The target was [ribosomal protein bS18]-alanine N-acetyltransferase from Gammaproteobacteria.

Target sequence: MTETQTVIRPMMVDDLDSVASIEQQVTPHPWSRKEFQDSLQKHRCLSLTRDSQVIGYAIYTLVVGEAEILNIAVAEEWQGRGYGRMLMDELIHLLGVKAERLFLEVRADNLPAQRLYEDVGLVEICVRRNYYQTSSGPADAILMAMDFCNFH

Starting binder sequence: ERNYSRVADYFWDELGDPFLAYLAYFIAKDYDRNGESPEEVLSRYREKLVRRAEERGIDVEEVLELLREALR

Predicted starting complex, target first:
């Protein structure tokens, strides 16, 4: 009886090829490998591994109590299995004692991601019309946020 | 009553920065809810505003002036 080993850990330079490959699969506007490499120096970067295979990642900042998720993804073949929730739960756990708030941007047509963010406690705060260019025309961006400050 | 999403949208449009837009949302909300002066609420957010404006090459005094106008 062998159980799957799922680990969230700091991203390493050896992860970058896998991270960039996943990024190209899951978004029409992928970050470059160079942007991920720069993020290792500038930002807080997590890899989600399943049996040592990188299957997802999250990149975030924390500046003066304000946290931003810059990028978060799960490989296409692993989506819909709770791994995105696992990444979000870990981020919220790591940030809940350090940050006042957490926010992110999400495409208005990315309904699965929006449902995930609502389920973990983010709420919509504004909509930026025609922020992205897509194959079916411009798409809106949604800012979503979560407040950590109300627990003491 | 103030529409905080329109405040955020205005700042996103004017400054091109979603973080400053997000801060403008909460600054306006805190101002309306807490009975603070504009100077009081902006003082609490000043370090956040300065840090982000410097990162983006945005004049922080212009951000503060836009916020004072929005709080009126």
């Amino acid at each position: 009886m062998t159980e799957t080993q799922t680990v969230i850990r700091p991203m390493m330079v050896d992860d970058l090829d896998s991270v960039a490959s996943i990024e190209q699969q899951v978004t029409p506007h992928p970050w470059s490998r160079k942007e991920f490499q720069d993020s290792l120096q500038k930002h807080r970067c997590l890899s989600l591994t399943r049996d040592s295979q990188v299957i997802g990642y999250a990149i975030y900042t924390l500046v003066v109590g304000e946290a931003e998720i810059l990028n978060i993804a799960v490989a296409e073949e692993w989506q819909g299995r709770g791994y995105g929730r696992m990444l979000m739960d870990e981020l919220i756990h790591l940030l809940g004692v350090k940050a006042e708030r957490l926010f992110l941007e999400v495409r208005a047509d990315n309904l699965p991601a929006q449902r995930l963010y609502e389920d973990v406690g983010l709420v919509e705060i504004c909509v930026r019309r025609n922020y992205y260019q897509t194959s079916s025309g411009p798409a809106d961006a949604i800012l979503m946020a979560m407040d950590f400050c109300n627990f003491h | 009553e103030r529409n905080y999403s329109r405040v955020a949208d205005y700042f996103w449009d004017e400054l091109g920065d979603p973080f400053l837009a997000y801060l403008a949302y909460f600054i306006a909300k805190d101002y309306d809810r807490n009975g603070e002066s504009p100077e009081e609420v902006l003082s609490r957010y000043r370090e956040k505003l300065v840090r982000r404006a410097e990162e983006r090459g945005i004049d922080v005094e212009e951000v503060l002036e836009l916020l004072r106008e929005a709080l009126r």

All structures and binding effects described here were predicted by computation, and none was measured.

## Candidate 1: F19L

The substitution F19L, in the binder's second helix, was predicted to weaken binding. Leucine touched target E66 and F103, as phenylalanine had, but the salt bridge between binder D13 and target R128 disappeared. The cost may have lain in that distant loss or in a poorer fit of the smaller side chain. The starting design remained the template.

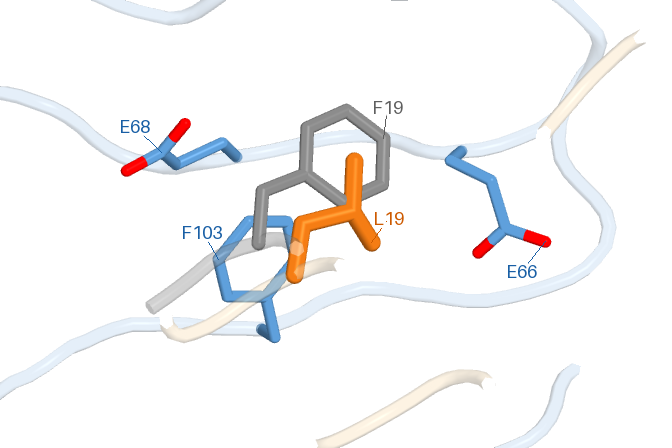
F19L beside target E66, E68 and F103, with the old side chain gray, the new one orange and target residues blue. Dashes in these pictures mark polar contacts in a single prediction; the text follows the consensus of the predictions, so the two can differ.

## Candidate 2: Y22P

Y22P, also in the second helix, was expected to reduce affinity sharply. Tyrosine had hydrogen-bonded to target E66 and R101 and lain against F103, I125 and A145. With proline, the binder could not be placed reliably on the target. Proline lacks the backbone NH that a helix needs for hydrogen bonding, so it probably distorted this one. The substitution was discarded.

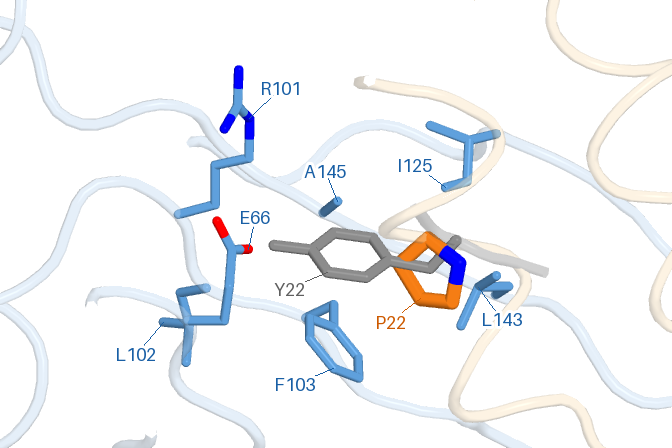
Y22P with target E66, R101, L102, F103, I125, L143 and A145.

## Candidate 3: F26Y

Further along that helix, F26Y was predicted to strengthen binding. Both rings rested against target R101 and A145, so the contacts did not explain the gain. The added hydroxyl may have suited the polar surroundings of the arginine. This candidate became the template.

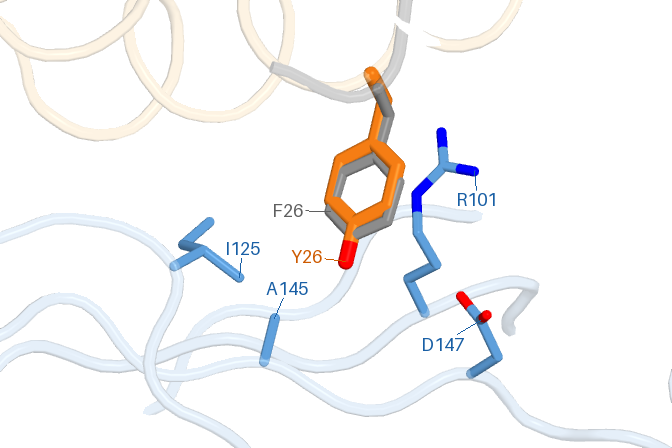
F26Y with target R101, I125, A145 and D147.

## Candidate 4: A8F

In the first helix, A8F was computed to be unfavorable. Alanine had touched target C126, and phenylalanine reached L143 as well, but binder S5 lost its hydrogen bond to the backbone of target I125. The ring may have pushed the helix away from the target strand. A8 was retained.

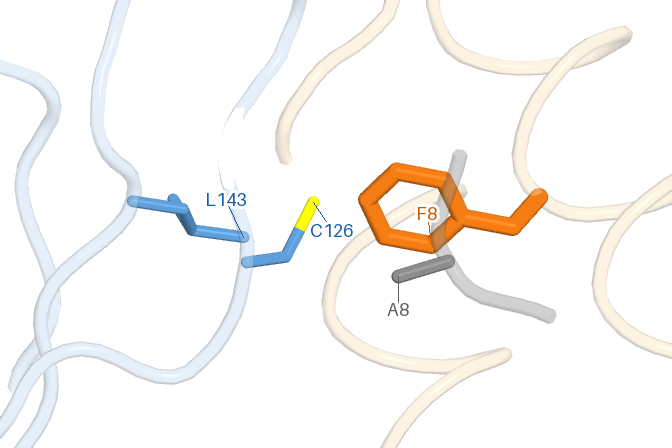
A8F with target C126 and L143.

## Candidate 5: D9E and Y22G

Together, D9E in the first helix and Y22G in the second were expected to enhance affinity. In the template, D9 had formed a salt bridge with target R128, whereas E9 only grazed C126 and V127. Glycine gave up the tyrosine's hydrogen bonds and broad packing, barely reaching target F103, I125 and L143.

Other binder residues gained contacts: W12 with target A141, F19 with E68, and Y26 with F103. Removing the large ring may have let the helices settle differently against the target, although neither substitution could be credited separately. Both entered the template.

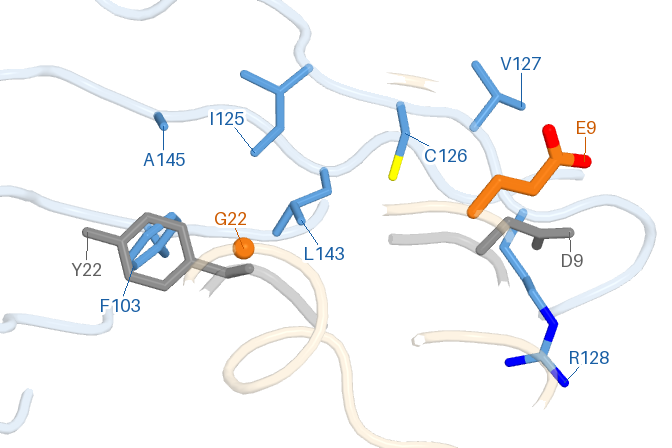
Y22G and D9E with target F103, I125, C126, V127, R128, L143 and A145.

## Candidate 6: F19L

Made on the updated template, F19L was predicted to improve binding. Leucine kept the phenylalanine's contacts with target E68 and F103 and released E66. Meanwhile, binder Y26 reached target D147, and binder K48 gained a hydrogen bond to the backbone of target V64.

The same substitution had been unfavorable in candidate 1, before positions 9, 22 and 26 changed. The preferred side chain therefore seemed to depend on its surroundings, perhaps on how the second helix sat without Y22. L19 was carried forward.

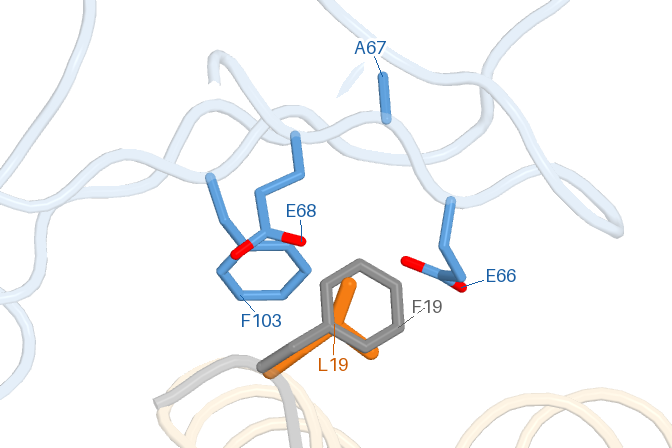
F19L with target E66, A67, E68 and F103.

## Candidate 7: E9D and K48Q

The pairing of E9D with K48Q, in the third helix, was inferior by the score. Position 9 only brushed target C126 and V127 with either acid. Glutamine stayed against target V64 and hydrogen-bonded to E66, but lost the lysine's salt bridges with E66 and E100 and its bond to the V64 backbone. Those losses probably outweighed any relief from removing a positive charge near target R101, though the two substitutions were not separated. Neither was kept.

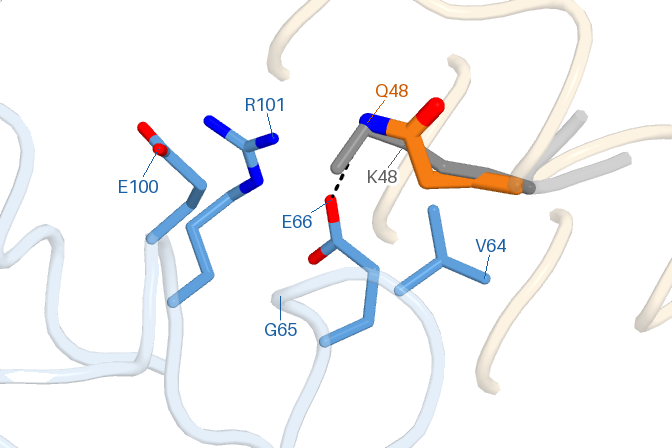
K48Q with target V64, G65, E66, E100 and R101.

## Candidate 8: L23Y

A large predicted weakening of binding followed L23Y in the second helix. Tyrosine kept the leucine's contact with target E66 and added F103. However, binder L19 lost touch with target E68, binder Y45 left target R101, and binder K48 lost its bond to the target V64 backbone. The ring apparently crowded its site and disturbed the second and third helices. The template kept L23.

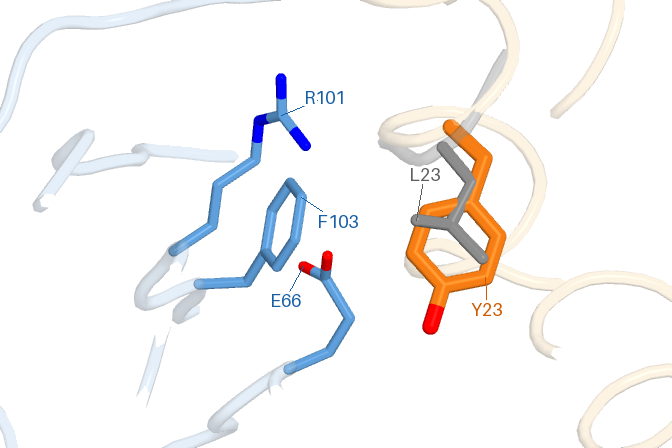
L23Y with target E66, R101 and F103.

## Candidate 9: A8G

A8G was computed to be roughly neutral. Without the methyl group, position 8 scarcely touched target C126, but binder E9 moved against C126 and V127 and hydrogen-bonded to the V127 backbone. Binder W12, L19 and Y26 lost contact with target Y131, E68 and D147, respectively. Gains and losses seemed to cancel, and alanine stayed.

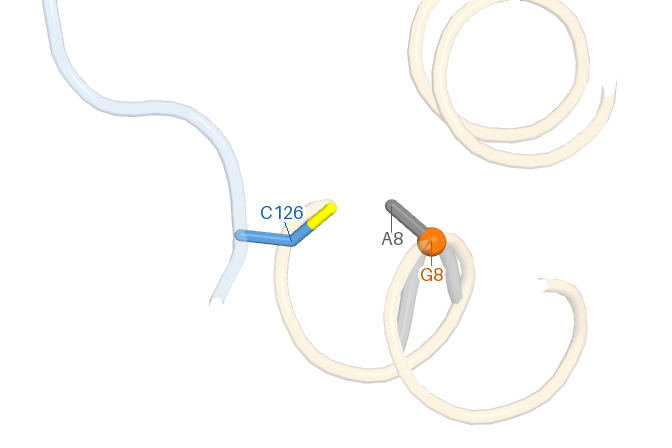
A8G with target C126.

## Candidate 10: P18A

Near the start of the second helix, P18A left predicted affinity essentially unchanged. Alanine touched target E105 as proline had, suggesting that either compact side chain would serve. Binder L19 lost its contact with target E68, and binder Y26 its contact with target D147, at no evident cost. The template was unchanged.

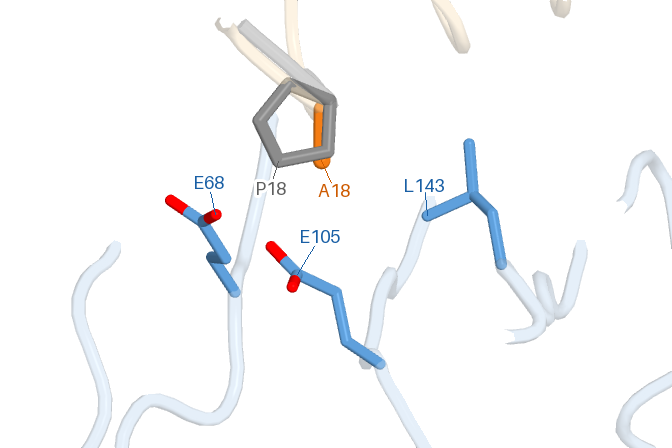
P18A with target E68, E105 and L143.

## Candidate 11: E9Q

E9Q was comparable to the template by the score. Glutamate had merely skimmed target C126 and V127, whereas glutamine, whose amide can donate hydrogen bonds, bonded to the V127 backbone. Binder L19 again parted from target E68. A negative charge appeared unnecessary at position 9, but the new bond brought no clear advantage, and E9 was retained.

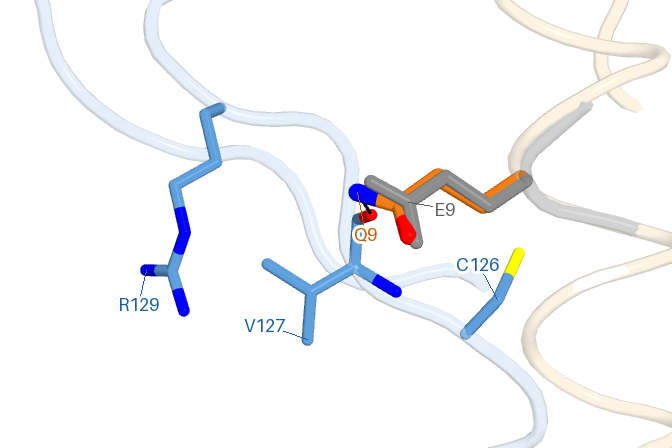
E9Q with target C126, V127 and R129.

## Candidate 12: K48F

K48F was predicted to impair binding. Phenylalanine lay against target V63, V64 and E66, but could reproduce neither the lysine's salt bridges with E66 and E100 nor its bond to the V64 backbone. Binder Y45 also lost contact with target R101. Together with candidate 7, this suggested that the site favored a positive charge over a neutral amide or a ring. K48 stayed.

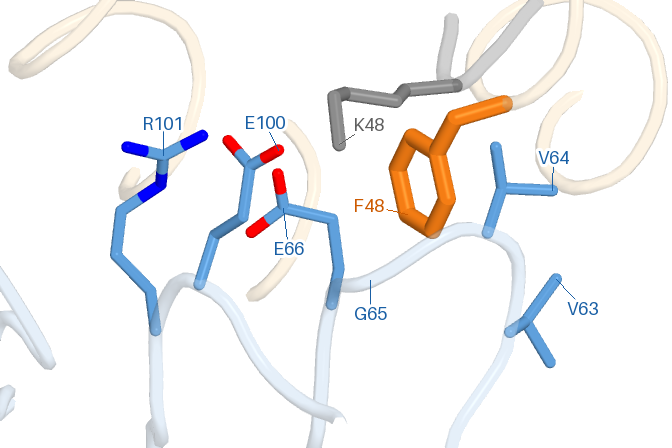
K48F with target V63, V64, G65, E66, E100 and R101.

## Candidate 13: E47Q

At the neighboring position, E47Q had no appreciable effect on predicted binding. Glutamate and glutamine both leaned against target V64. Their similar shapes probably mattered more than their charges to a contact with valine. The substitution was not adopted.

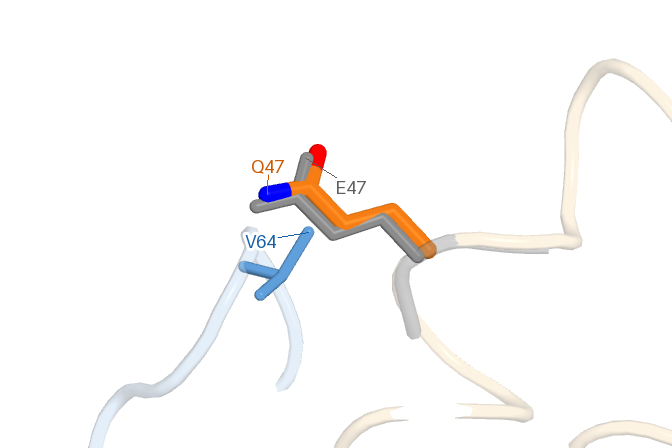
E47Q with target V64.

## Candidate 14: E36V

E36V, in a binder loop, was expected to leave affinity about the same. Neither side chain made a lasting contact with the target, which likely explained the tolerance. Elsewhere, binder L19 regained target E66, while binder Y45 lost target R101. The template kept E36.

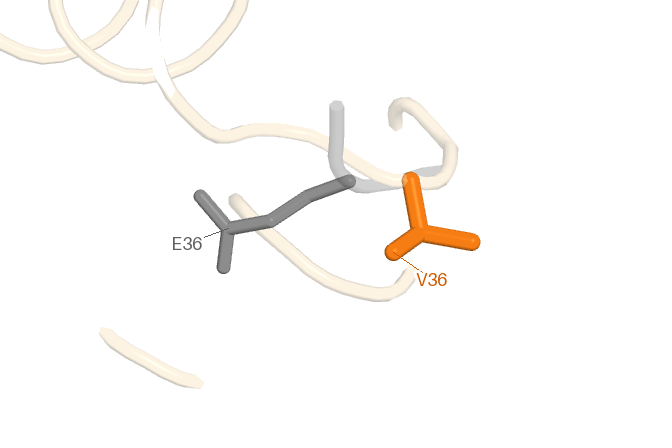
E36V, with no target residue close enough to be drawn.

## Candidate 15: A8W

In the first helix, A8W was computed to be strongly unfavorable. Like phenylalanine earlier, tryptophan extended the alanine's contact with target C126 to L143. No lost contact accounted for the penalty. Still, glycine had been tolerated and both aromatic residues had not, which pointed to limited room against the target strand. A8 remained.

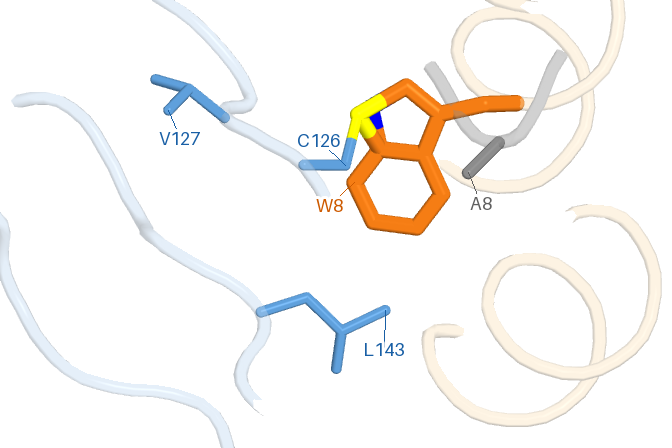
A8W with target C126, V127 and L143.

## Candidate 16: R51A

Shortening a third-helix side chain with R51A made little difference to predicted binding. Arginine had rested on target V63 and V64, which alanine barely reached, and binder Y26 lost contact with target D147. These contacts apparently contributed little, and the template was left as it stood.

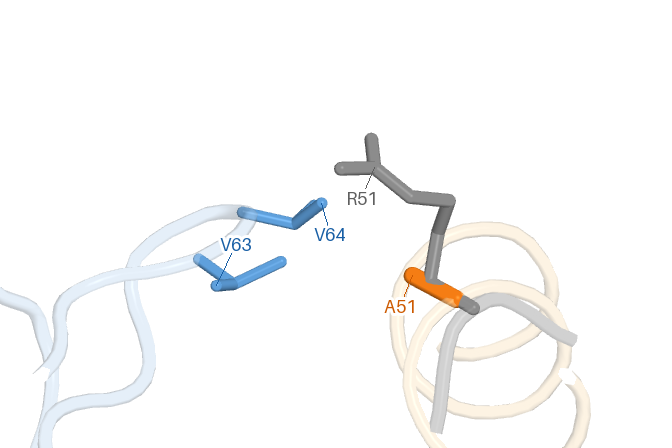
R51A with target V63 and V64.

## The final design

Candidate 6 was the best design overall, carrying D9E, F19L, Y22G and F26Y. It was predicted to bind far more strongly than the starting design, and its interface was modelled with confidence.

Final binder sequence: ERNYSRVAEYFWDELGDPLLAGLAYYIAKDYDRNGESPEEVLSRYREKLVRRAEERGIDVEEVLELLREALR

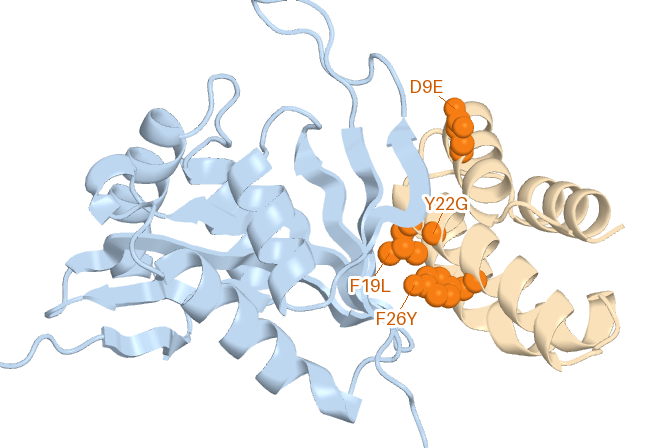
The final complex, with the target pale blue, the binder pale orange and side chains that differ from the start shown as orange spheres.

## What the predictions favored

The predictions favored three helices laid across the target's strands and adjoining loops. In the first, binder S5 hydrogen-bonded to the target I125 backbone, binder D13 paired with target R128, and binder W12 spread over target E105, C126, R128, Y131, A141 and L143. These positions were never varied, so their value was inferred from contacts alone. Position 8, facing target C126, needed a small residue.

In the second helix, the preferred combination was leucine at 19 against target E68 and F103, glycine at 22, leucine at 23 against target E66, and tyrosine at 26 against target R101, F103, A145 and D147. Glycine was tested only alongside D9E, and L19 helped only after the other accepted substitutions. In the third helix, lysine was favored at 48, bridging target E66 and E100, while the untested binder R52 paired with target E68.

Binder positions 9, 18, 36, 47 and 51 tolerated the single substitutions tried. The changes to avoid were aromatic bulk at 8 or 23, proline at 22 and loss of the positive charge at 48. On this surface, a larger side chain that reached more of the target was repeatedly predicted to weaken binding.